# Variants of an antibody Fv against a bacterial DUF1488 protein

The binder covers a set of strands and their adjoining loops on a bacterial DUF1488 domain-containing protein. This surface mixes aromatic and aliphatic side chains with acidic, basic and amide groups. The binder is an antibody Fv, with a heavy chain (HC) and a light chain (LC). Nothing here has been made or assayed; structures and binding effects alike are predictions.

Target sequence: MNQAIIFTDREEWDPIRHGVVCMAQVNGFQIYCCVAAQTLSDRYGSAAEPEQYIALFRQHRWDLEDELEQAILDEAFEDDGWVVI

Starting design: VH: QITLKESGPTLVKPTQTLTLTCTFSGFSLYDKFVAVSWIRQPPGKALEWLASIDYYFPGDNNPSLKSRLTVTKDTSKNQVVLTMTNMDPVDTATYYCARANGGLRRGNALDIWGQGTLVTVSS VL: DIQMTQSPSSLSTSVGDRVTITCRASQDISNVLAWYQQKPGKAPKLLIYAADNLESGVASRFSGSGSGTDFTFTISSLQPEDVATYFCQQSFGGTLTFGQGTKLEIK

Co-folded model of the target and the binder:
Amino acid sequence: MNQAIIFTDREEWDPIRHGVVCMAQVNGFQIYCCVAAQTLSDRYGSAAEPEQYIALFRQHRWDLEDELEQAILDEAFEDDGWVVI
Amino acid sequence: QITLKESGPTLVKPTQTLTLTCTFSGFSLYDKFVAVSWIRQPPGKALEWLASIDYYFPGDNNPSLKSRLTVTKDTSKNQVVLTMTNMDPVDTATYYCARANGGLRRGNALDIWGQGTLVTVSS
Amino acid sequence: DIQMTQSPSSLSTSVGDRVTITCRASQDISNVLAWYQQKPGKAPKLLIYAADNLESGVASRFSGSGSGTDFTFTISSLQPEDVATYFCQQSFGGTLTFGQGTKLEIK
Repeated sequence: MNQAIIFTDREEWDPIRHGVVCMAQVNGFQIYCCVAAQTLSDRYGSAAEPEQYIALFRQHRWDLEDELEQAILDEAFEDDGWVVI
Repeated sequence: QITLKESGPTLVKPTQTLTLTCTFSGFSLYDKFVAVSWIRQPPGKALEWLASIDYYFPGDNNPSLKSRLTVTKDTSKNQVVLTMTNMDPVDTATYYCARANGGLRRGNALDIWGQGTLVTVSS
Repeated sequence: DIQMTQSPSSLSTSVGDRVTITCRASQDISNVLAWYQQKPGKAPKLLIYAADNLESGVASRFSGSGSGTDFTFTISSLQPEDVATYFCQQSFGGTLTFGQGTKLEIK
């Protein structure tokens, strides 16, 4: 059975997780994903404001979603069921 | 103890806007995997999903009713509000709010329901 | 738009009998399906999630099976308190659709 992983086109800043939150559908189940602000800064340059982190996520969305997809395929879920990079 | 309770008017006139509030306790929208959904059931008929909302994103609406529905949240008050415009007698139903626990492998199953509130649309 | 077709629409049987109710989805929904029990004047109660997982606190005589488009709900030995209407519900991709229900009565 093919595993279908589809990302939505919605993303939000979460100050508590300090990262950009998005969502994937995995065989119809909804999985929350987070790209840490530190990950974005380390890879793509310093940012300080939520809008800047969102912009970095949007600019690199395809690469970031590929990483999130691979983490889902590797079953690299946090204890709370989230996928975090 | 986890509870949800629907509140709002029980009688509205055709064309009016219905506003229902779901007040819940024993959990928060910020809790893991939580969403709140609005479901209605006309007397003697099937259940119909209206809208869902979680902590992270704006709400999602049933596409067949999309222009009539708005769902909003107030996480600090443990409330979710449904607004439905242009009410008609066919919208007479019991309206429920329910908690979805959509964690890995649970599939947005609605594990706790409010008692429901009957809303009658009549002149 | 995913439609759920439930059968039978009603069922009358005896205490101790095995009860089988089916739902068919209009498209492949993987195993993202739940079963609910609803008694008159009450809100639905979740029995089964993800096609075959028993919700905590639900009696072991209830079970579910299936994936893809065809799903089955079973009561292994009907009890008097099981008189209710039963619904399936899909939530594939975050939308929710319910079956029309099966009214279960005891002869």

Numbering runs sequentially along each chain and follows no antibody scheme. Binder residues carry HC or LC, and unprefixed residues belong to the target.

In the starting model, CDR-H2 lies across the strands around Val21 and Tyr32, CDR-H1 reaches Ile16 and Asp80, and CDR-H3 meets Gln30, Ile31 and Phe77. The light chain covers the turn from Gln25 to Phe29. Each variant is built on the incumbent, the best design so far, and compared with it.

## 1. HC F57Q

Given HC F57Q, the model expects greatly diminished binding. In the incumbent, HC Phe57 of CDR-H2 rests against Val21, Cys22, Met23, Tyr32 and the stretch from Arg10 to Glu12. The variant cannot be placed reliably on the target. A flexible, polar glutamine is probably a poor substitute for a flat ring that covers this much strand surface.

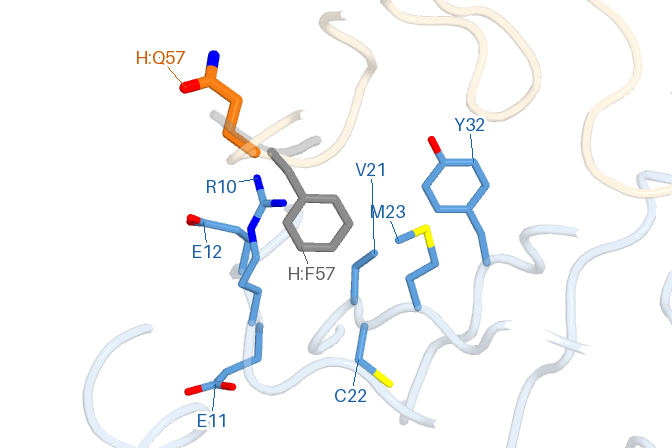
HC F57Q laid onto the incumbent's pose, with the old side chain gray, the new one orange, and target residues including Val21, Met23 and Tyr32 blue. Only one of the repeated predictions is pictured each time, with dashes for its possible hydrogen bonds; the text goes by what most predictions agree on, which may be fewer bonds.

## 2. HC G107Y

The computed verdict on HC G107Y is strongly detrimental. HC Gly107 in CDR-H3 only grazes Phe29, and with tyrosine there the model finds no dependable binding mode. The ring may have no room beside the target's turn, or the CDR may need a backbone shape that glycine adopts easily.

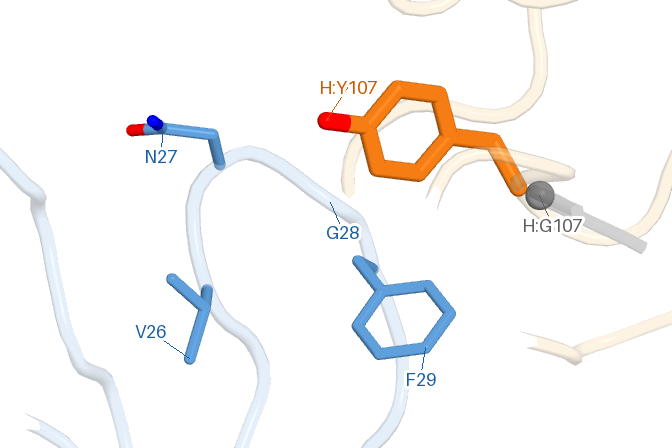
HC G107Y beside target Val26, Asn27, Gly28 and Phe29.

## 3. HC Y56L + LC G93Q

HC Y56L + LC G93Q is predicted to render the binder far less potent at binding than the incumbent. Beforehand, HC Tyr56 in CDR-H2 contacts Asp14, Val21, Tyr32 and Trp82, while the backbone of LC Gly93 in CDR-L3 hydrogen-bonds to Gln25 and to the Gly28 backbone. The new complex is too uncertain to read. Leucine may cover the aromatic site poorly, or glutamine may disturb the close approach of the backbones; the pair does not separate these possibilities.

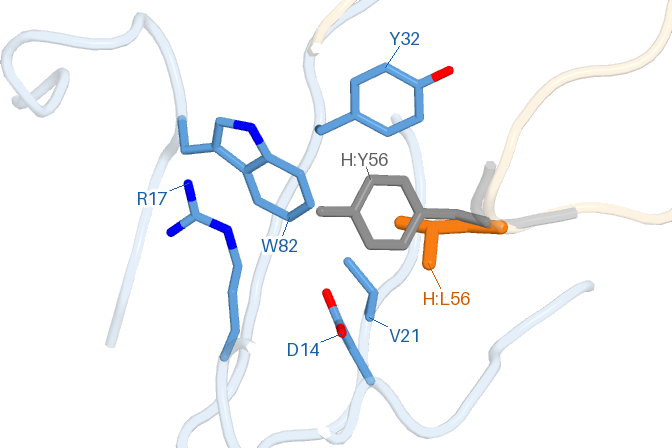
HC Y56L among target Asp14, Arg17, Val21, Tyr32 and Trp82.

## 4. LC V32A

The LC V32A variant probably binds less strongly, according to the model. LC Val32 in CDR-L1 sits against Gly28 and Phe29, and the alanine version has no well-defined placement. Removing two methyl groups plausibly loosens the nonpolar fit against this turn. The starting design remains the incumbent.

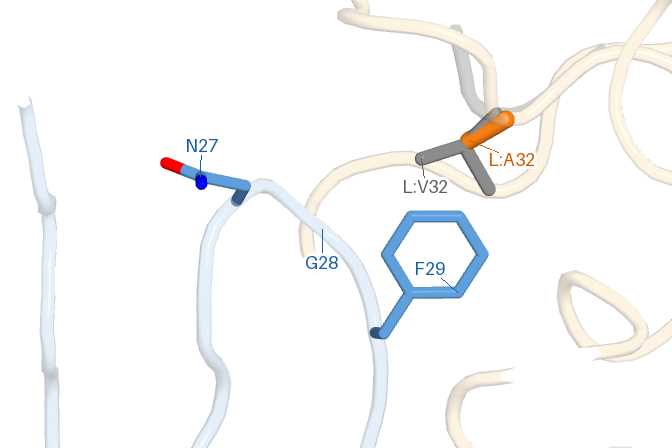
LC V32A next to target Asn27, Gly28 and Phe29.

## 5. HC D60Q + LC V32W

Given HC D60Q + LC V32W, much weaker binding is expected. The incumbent has a salt bridge from HC Asp60 in CDR-H2 to Arg10, as well as LC Val32 against the turn. No trustworthy complex emerges for the variant. Glutamine removes the charge that pairs with arginine, and tryptophan may overfill the valine site, so either mutation or both could be responsible.

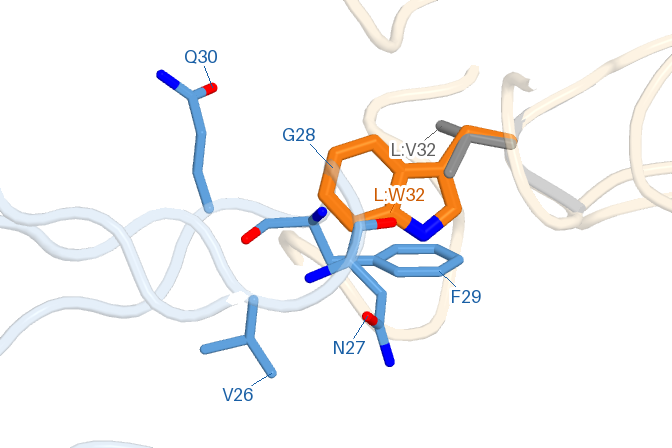
LC V32W laid onto the incumbent's pose, with target residues Val26 through Gln30.

## 6. HC Y56F + LC F92Y

For HC Y56F + LC F92Y, the predicted verdict is beneficial. HC Phe56 keeps the tyrosine's contacts with Asp14, Val21, Tyr32 and Trp82, and LC Tyr92 in CDR-L3 lies against Asn27 and Gly28 as the phenylalanine did. Elsewhere, HC Tyr30 gains a hydrogen bond to Asp14 and LC Ala50 comes against Phe29.

Both mutations preserve a ring and change only a hydroxyl, so the gain may reflect a small resettling of the interface. Neither can be credited alone, and both carry forward in the new incumbent.

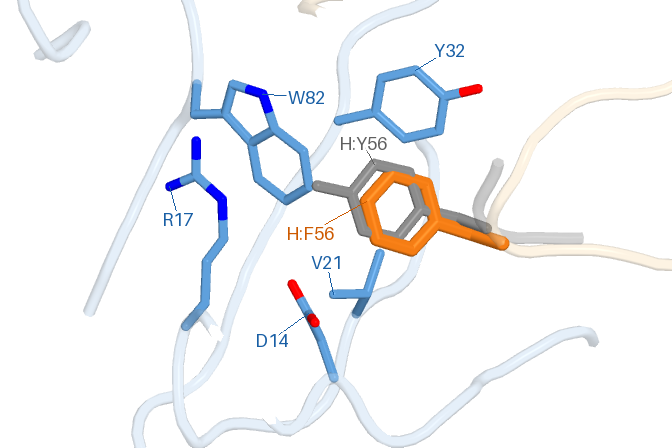
HC Y56F among target Asp14, Arg17, Val21, Tyr32 and Trp82.

## 7. HC P58W

HC P58W renders the modelled binder far less potent at binding than the incumbent. HC Pro58 in CDR-H2 hydrogen-bonds through its backbone to Arg10, and the variant's position on the target is unresolved. Proline may hold the loop in a shape that presents both this backbone and the neighbouring HC Phe57. Tryptophan would lift that restraint while adding considerable bulk.

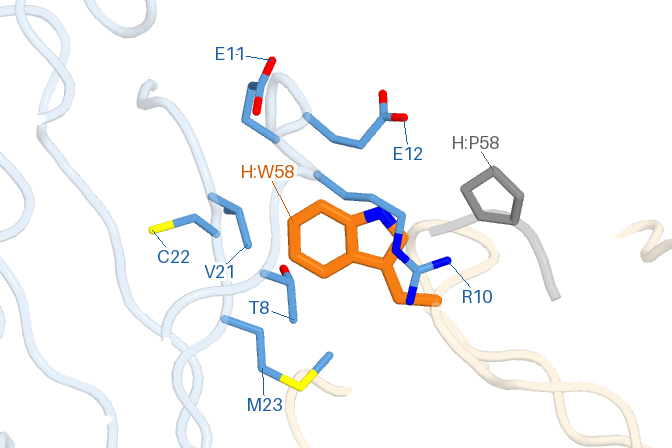
HC P58W laid onto the incumbent's pose, near target residues including Arg10, Glu12 and Met23.

## 8. HC F57I

The HC F57I variant is predicted to bind much less strongly. It replaces the ring that spans Arg10 to Glu12, Val21 to Met23 and Tyr32, and the model settles on no convincing arrangement. Since isoleucine and glutamine both fare badly, hydrophobicity alone seems insufficient here. The site probably favors the breadth and flatness of phenylalanine.

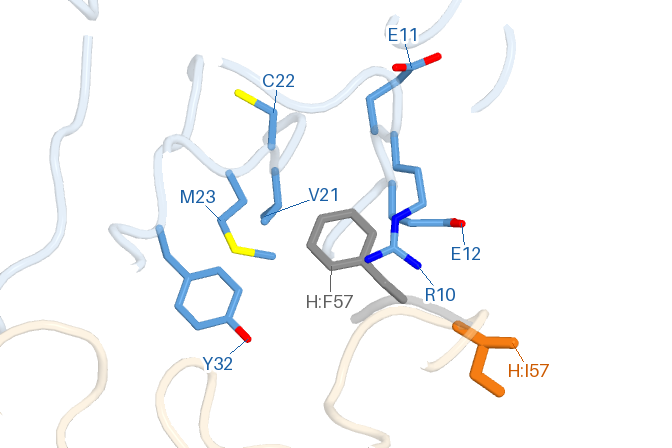
HC F57I laid onto the incumbent's pose, with target residues including Val21, Met23 and Tyr32.

## 9. HC Y30F

The HC Y30F mutation severely compromises predicted affinity. HC Tyr30 in CDR-H1 touches Asp14 and Ile16 and hydrogen-bonds to Asp14. The variant's contacts cannot be assigned with confidence, but the only chemical difference is the hydroxyl, which suggests that its bond to the aspartate matters.

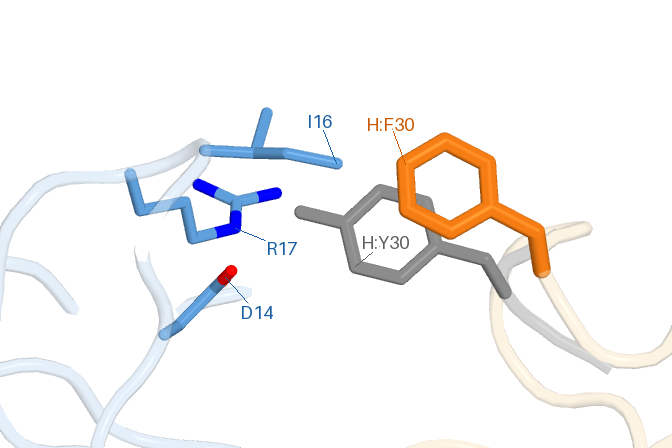
HC Y30F beside target Asp14, Ile16 and Arg17.

## 10. LC V32A

Given LC V32A, now on the incumbent from variant 6, the model expects sharply diminished binding. LC Val32 still rests on Gly28 and Phe29 in that incumbent, and alanine again leaves the complex ill defined. A loss in both backgrounds supports the inference that valine fills space alanine cannot.

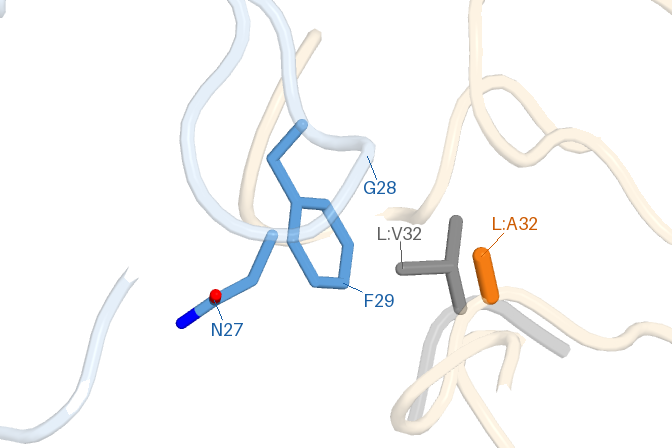
LC V32A with target Asn27, Gly28 and Phe29.

## 11. HC D60G

The HC D60G variant is computed to be strongly detrimental to binding. Glycine removes the carboxylate that pairs with Arg10, and no reliable bound structure results. Losing the salt bridge is the simplest explanation and is consistent with variant 5, although glycine could also make CDR-H2 too flexible.

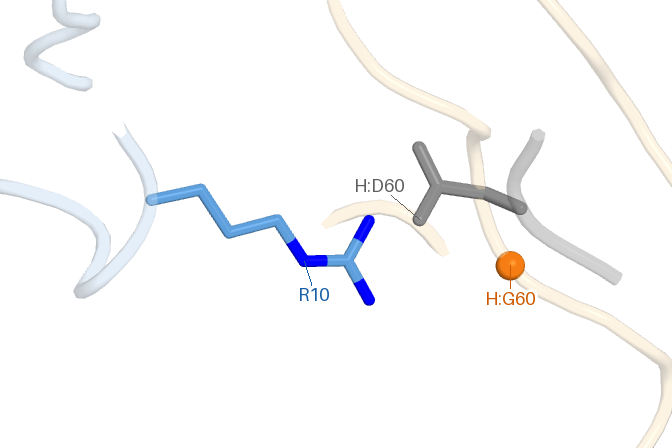
HC D60G opposite target Arg10.

## 12. HC R105F

HC R105F is expected to render the binder far more potent at binding than the incumbent. HC Arg105 in CDR-H3 merely brushes Phe29, whereas HC Phe105 nestles against Val26, Phe29, Ile31 and Phe77. LC Ser30 also gains contact with Asn27, while HC Phe33 loses contact with Trp82.

The side chains around the new ring are nonpolar and offer no acidic partner to arginine. Phenylalanine can probably bury them without the cost of stripping water from a charged group. This variant becomes the incumbent.

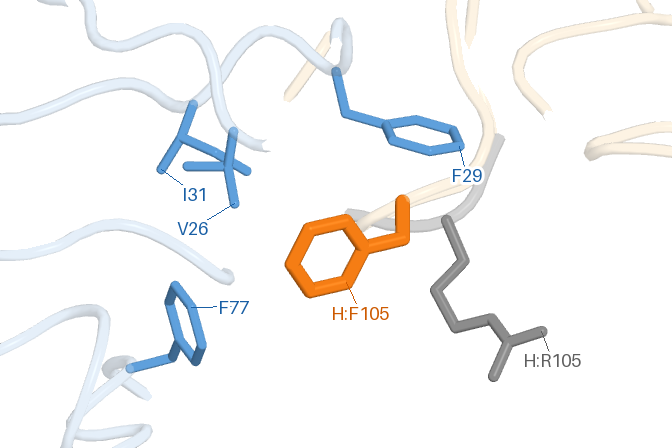
HC R105F among target Val26, Phe29, Ile31 and Phe77.

## 13. LC N31R

The LC N31R variant probably binds more strongly, by the model's estimate. LC Asn31 in CDR-L1 lies against Phe29, while LC Arg31 makes only glancing contact with it. No new salt bridge appears, and the contacts do not explain the gain. The mutation carries forward in the new incumbent.

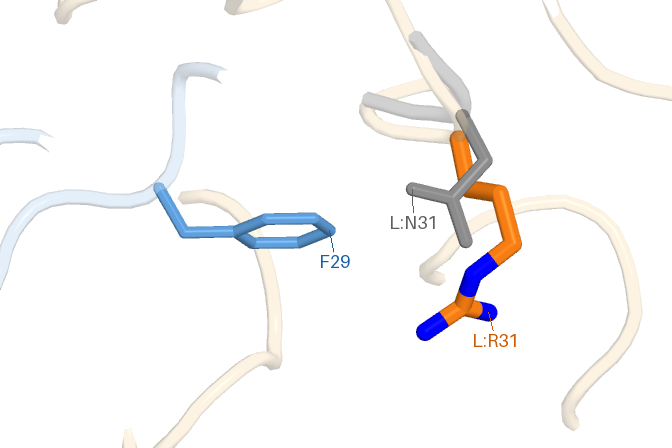
LC N31R beside target Phe29.

## 14. HC D54S

The HC D54S mutation heavily compromises computed affinity. HC Asp54 in CDR-H2 both touches and hydrogen-bonds to Tyr32, whereas HC Ser54 keeps no consistent contact with the target. Serine can form hydrogen bonds too, but it is probably too short to reach the tyrosine from here.

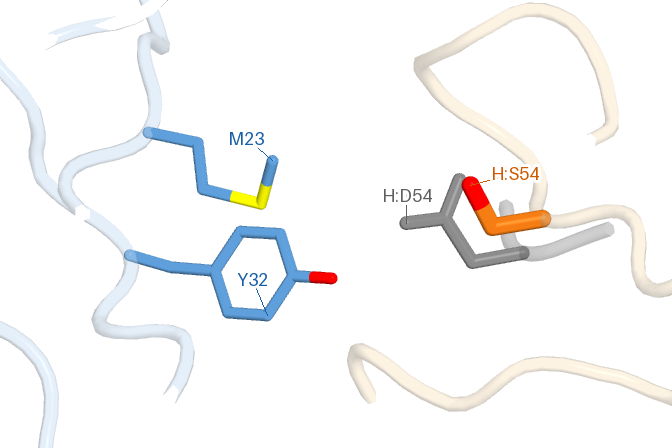
HC D54S near target Met23 and Tyr32.

## 15. HC Y30W

Given HC Y30W, the model expects diminished binding. HC Trp30 retains the tyrosine's contact with Ile16 but loses the hydrogen bond to Asp14. Elsewhere, LC Arg31 gains firmer contact with Phe29. Together with HC Y30F, this suggests that an aromatic ring does not replace a suitably placed hydroxyl. The incumbent stays.

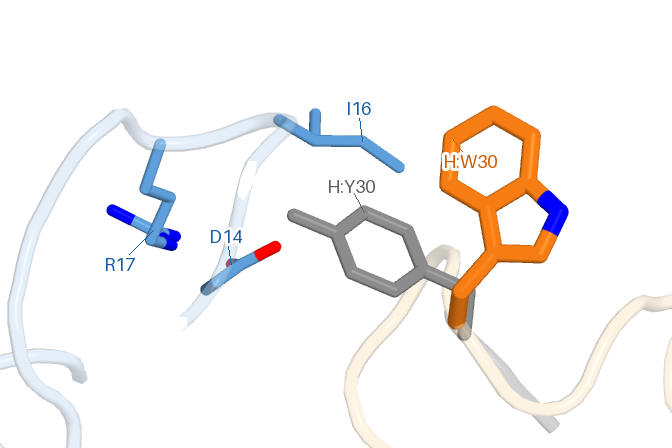
HC Y30W beside target Asp14, Ile16 and Arg17.

## The best design

Variant 13 ranks best overall, carrying HC Y56F + HC R105F + LC N31R + LC F92Y. Its predicted binding is far better than that of the starting design, and its interface is modelled with confidence.

Final design: VH: QITLKESGPTLVKPTQTLTLTCTFSGFSLYDKFVAVSWIRQPPGKALEWLASIDYFFPGDNNPSLKSRLTVTKDTSKNQVVLTMTNMDPVDTATYYCARANGGLFRGNALDIWGQGTLVTVSS VL: DIQMTQSPSSLSTSVGDRVTITCRASQDISRVLAWYQQKPGKAPKLLIYAADNLESGVASRFSGSGSGTDFTFTISSLQPEDVATYFCQQSYGGTLTFGQGTKLEIK

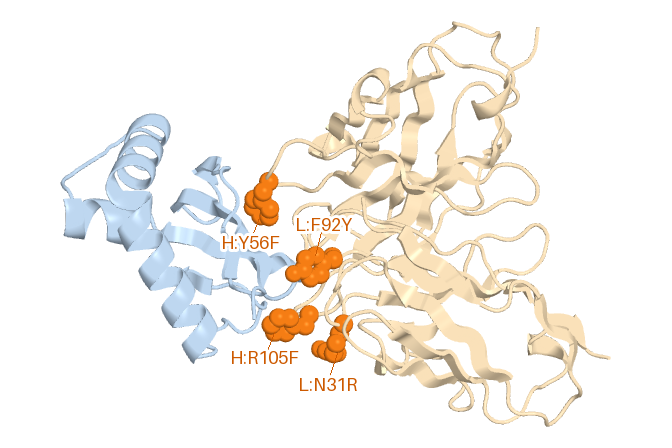
The whole final complex, with the target pale blue, the binder pale orange, and side chains that differ from the start as orange spheres.

## What this target wants from a binder

The predictions favor aromatic rings on two neighbouring patches. HC Phe56 and HC Phe57 cover the strands around Val21 and Tyr32, and HC Phe105 covers the nonpolar cluster of Val26, Phe29, Ile31 and Phe77. Single mutations support phenylalanine at HC 57 and HC 105, while HC Phe56 is supported only together with LC Tyr92.

Around these rings, the predictions favor polar groups of matching reach and charge: HC Tyr30 for Asp14, HC Asp54 for Tyr32 and HC Asp60 for Arg10. At the target's turn, they favor the medium-sized nonpolar LC Val32, and arginine over asparagine at LC 31 for reasons that remain unclear. LC Gly93 supplies backbone hydrogen bonds there, though no variant isolates its role.

The predictions argue against trading the HC Phe57 ring for a polar or branched side chain, removing those polar partners, trimming LC Val32, or putting large aromatics in place of HC Pro58 and HC Gly107, which may shape their loops.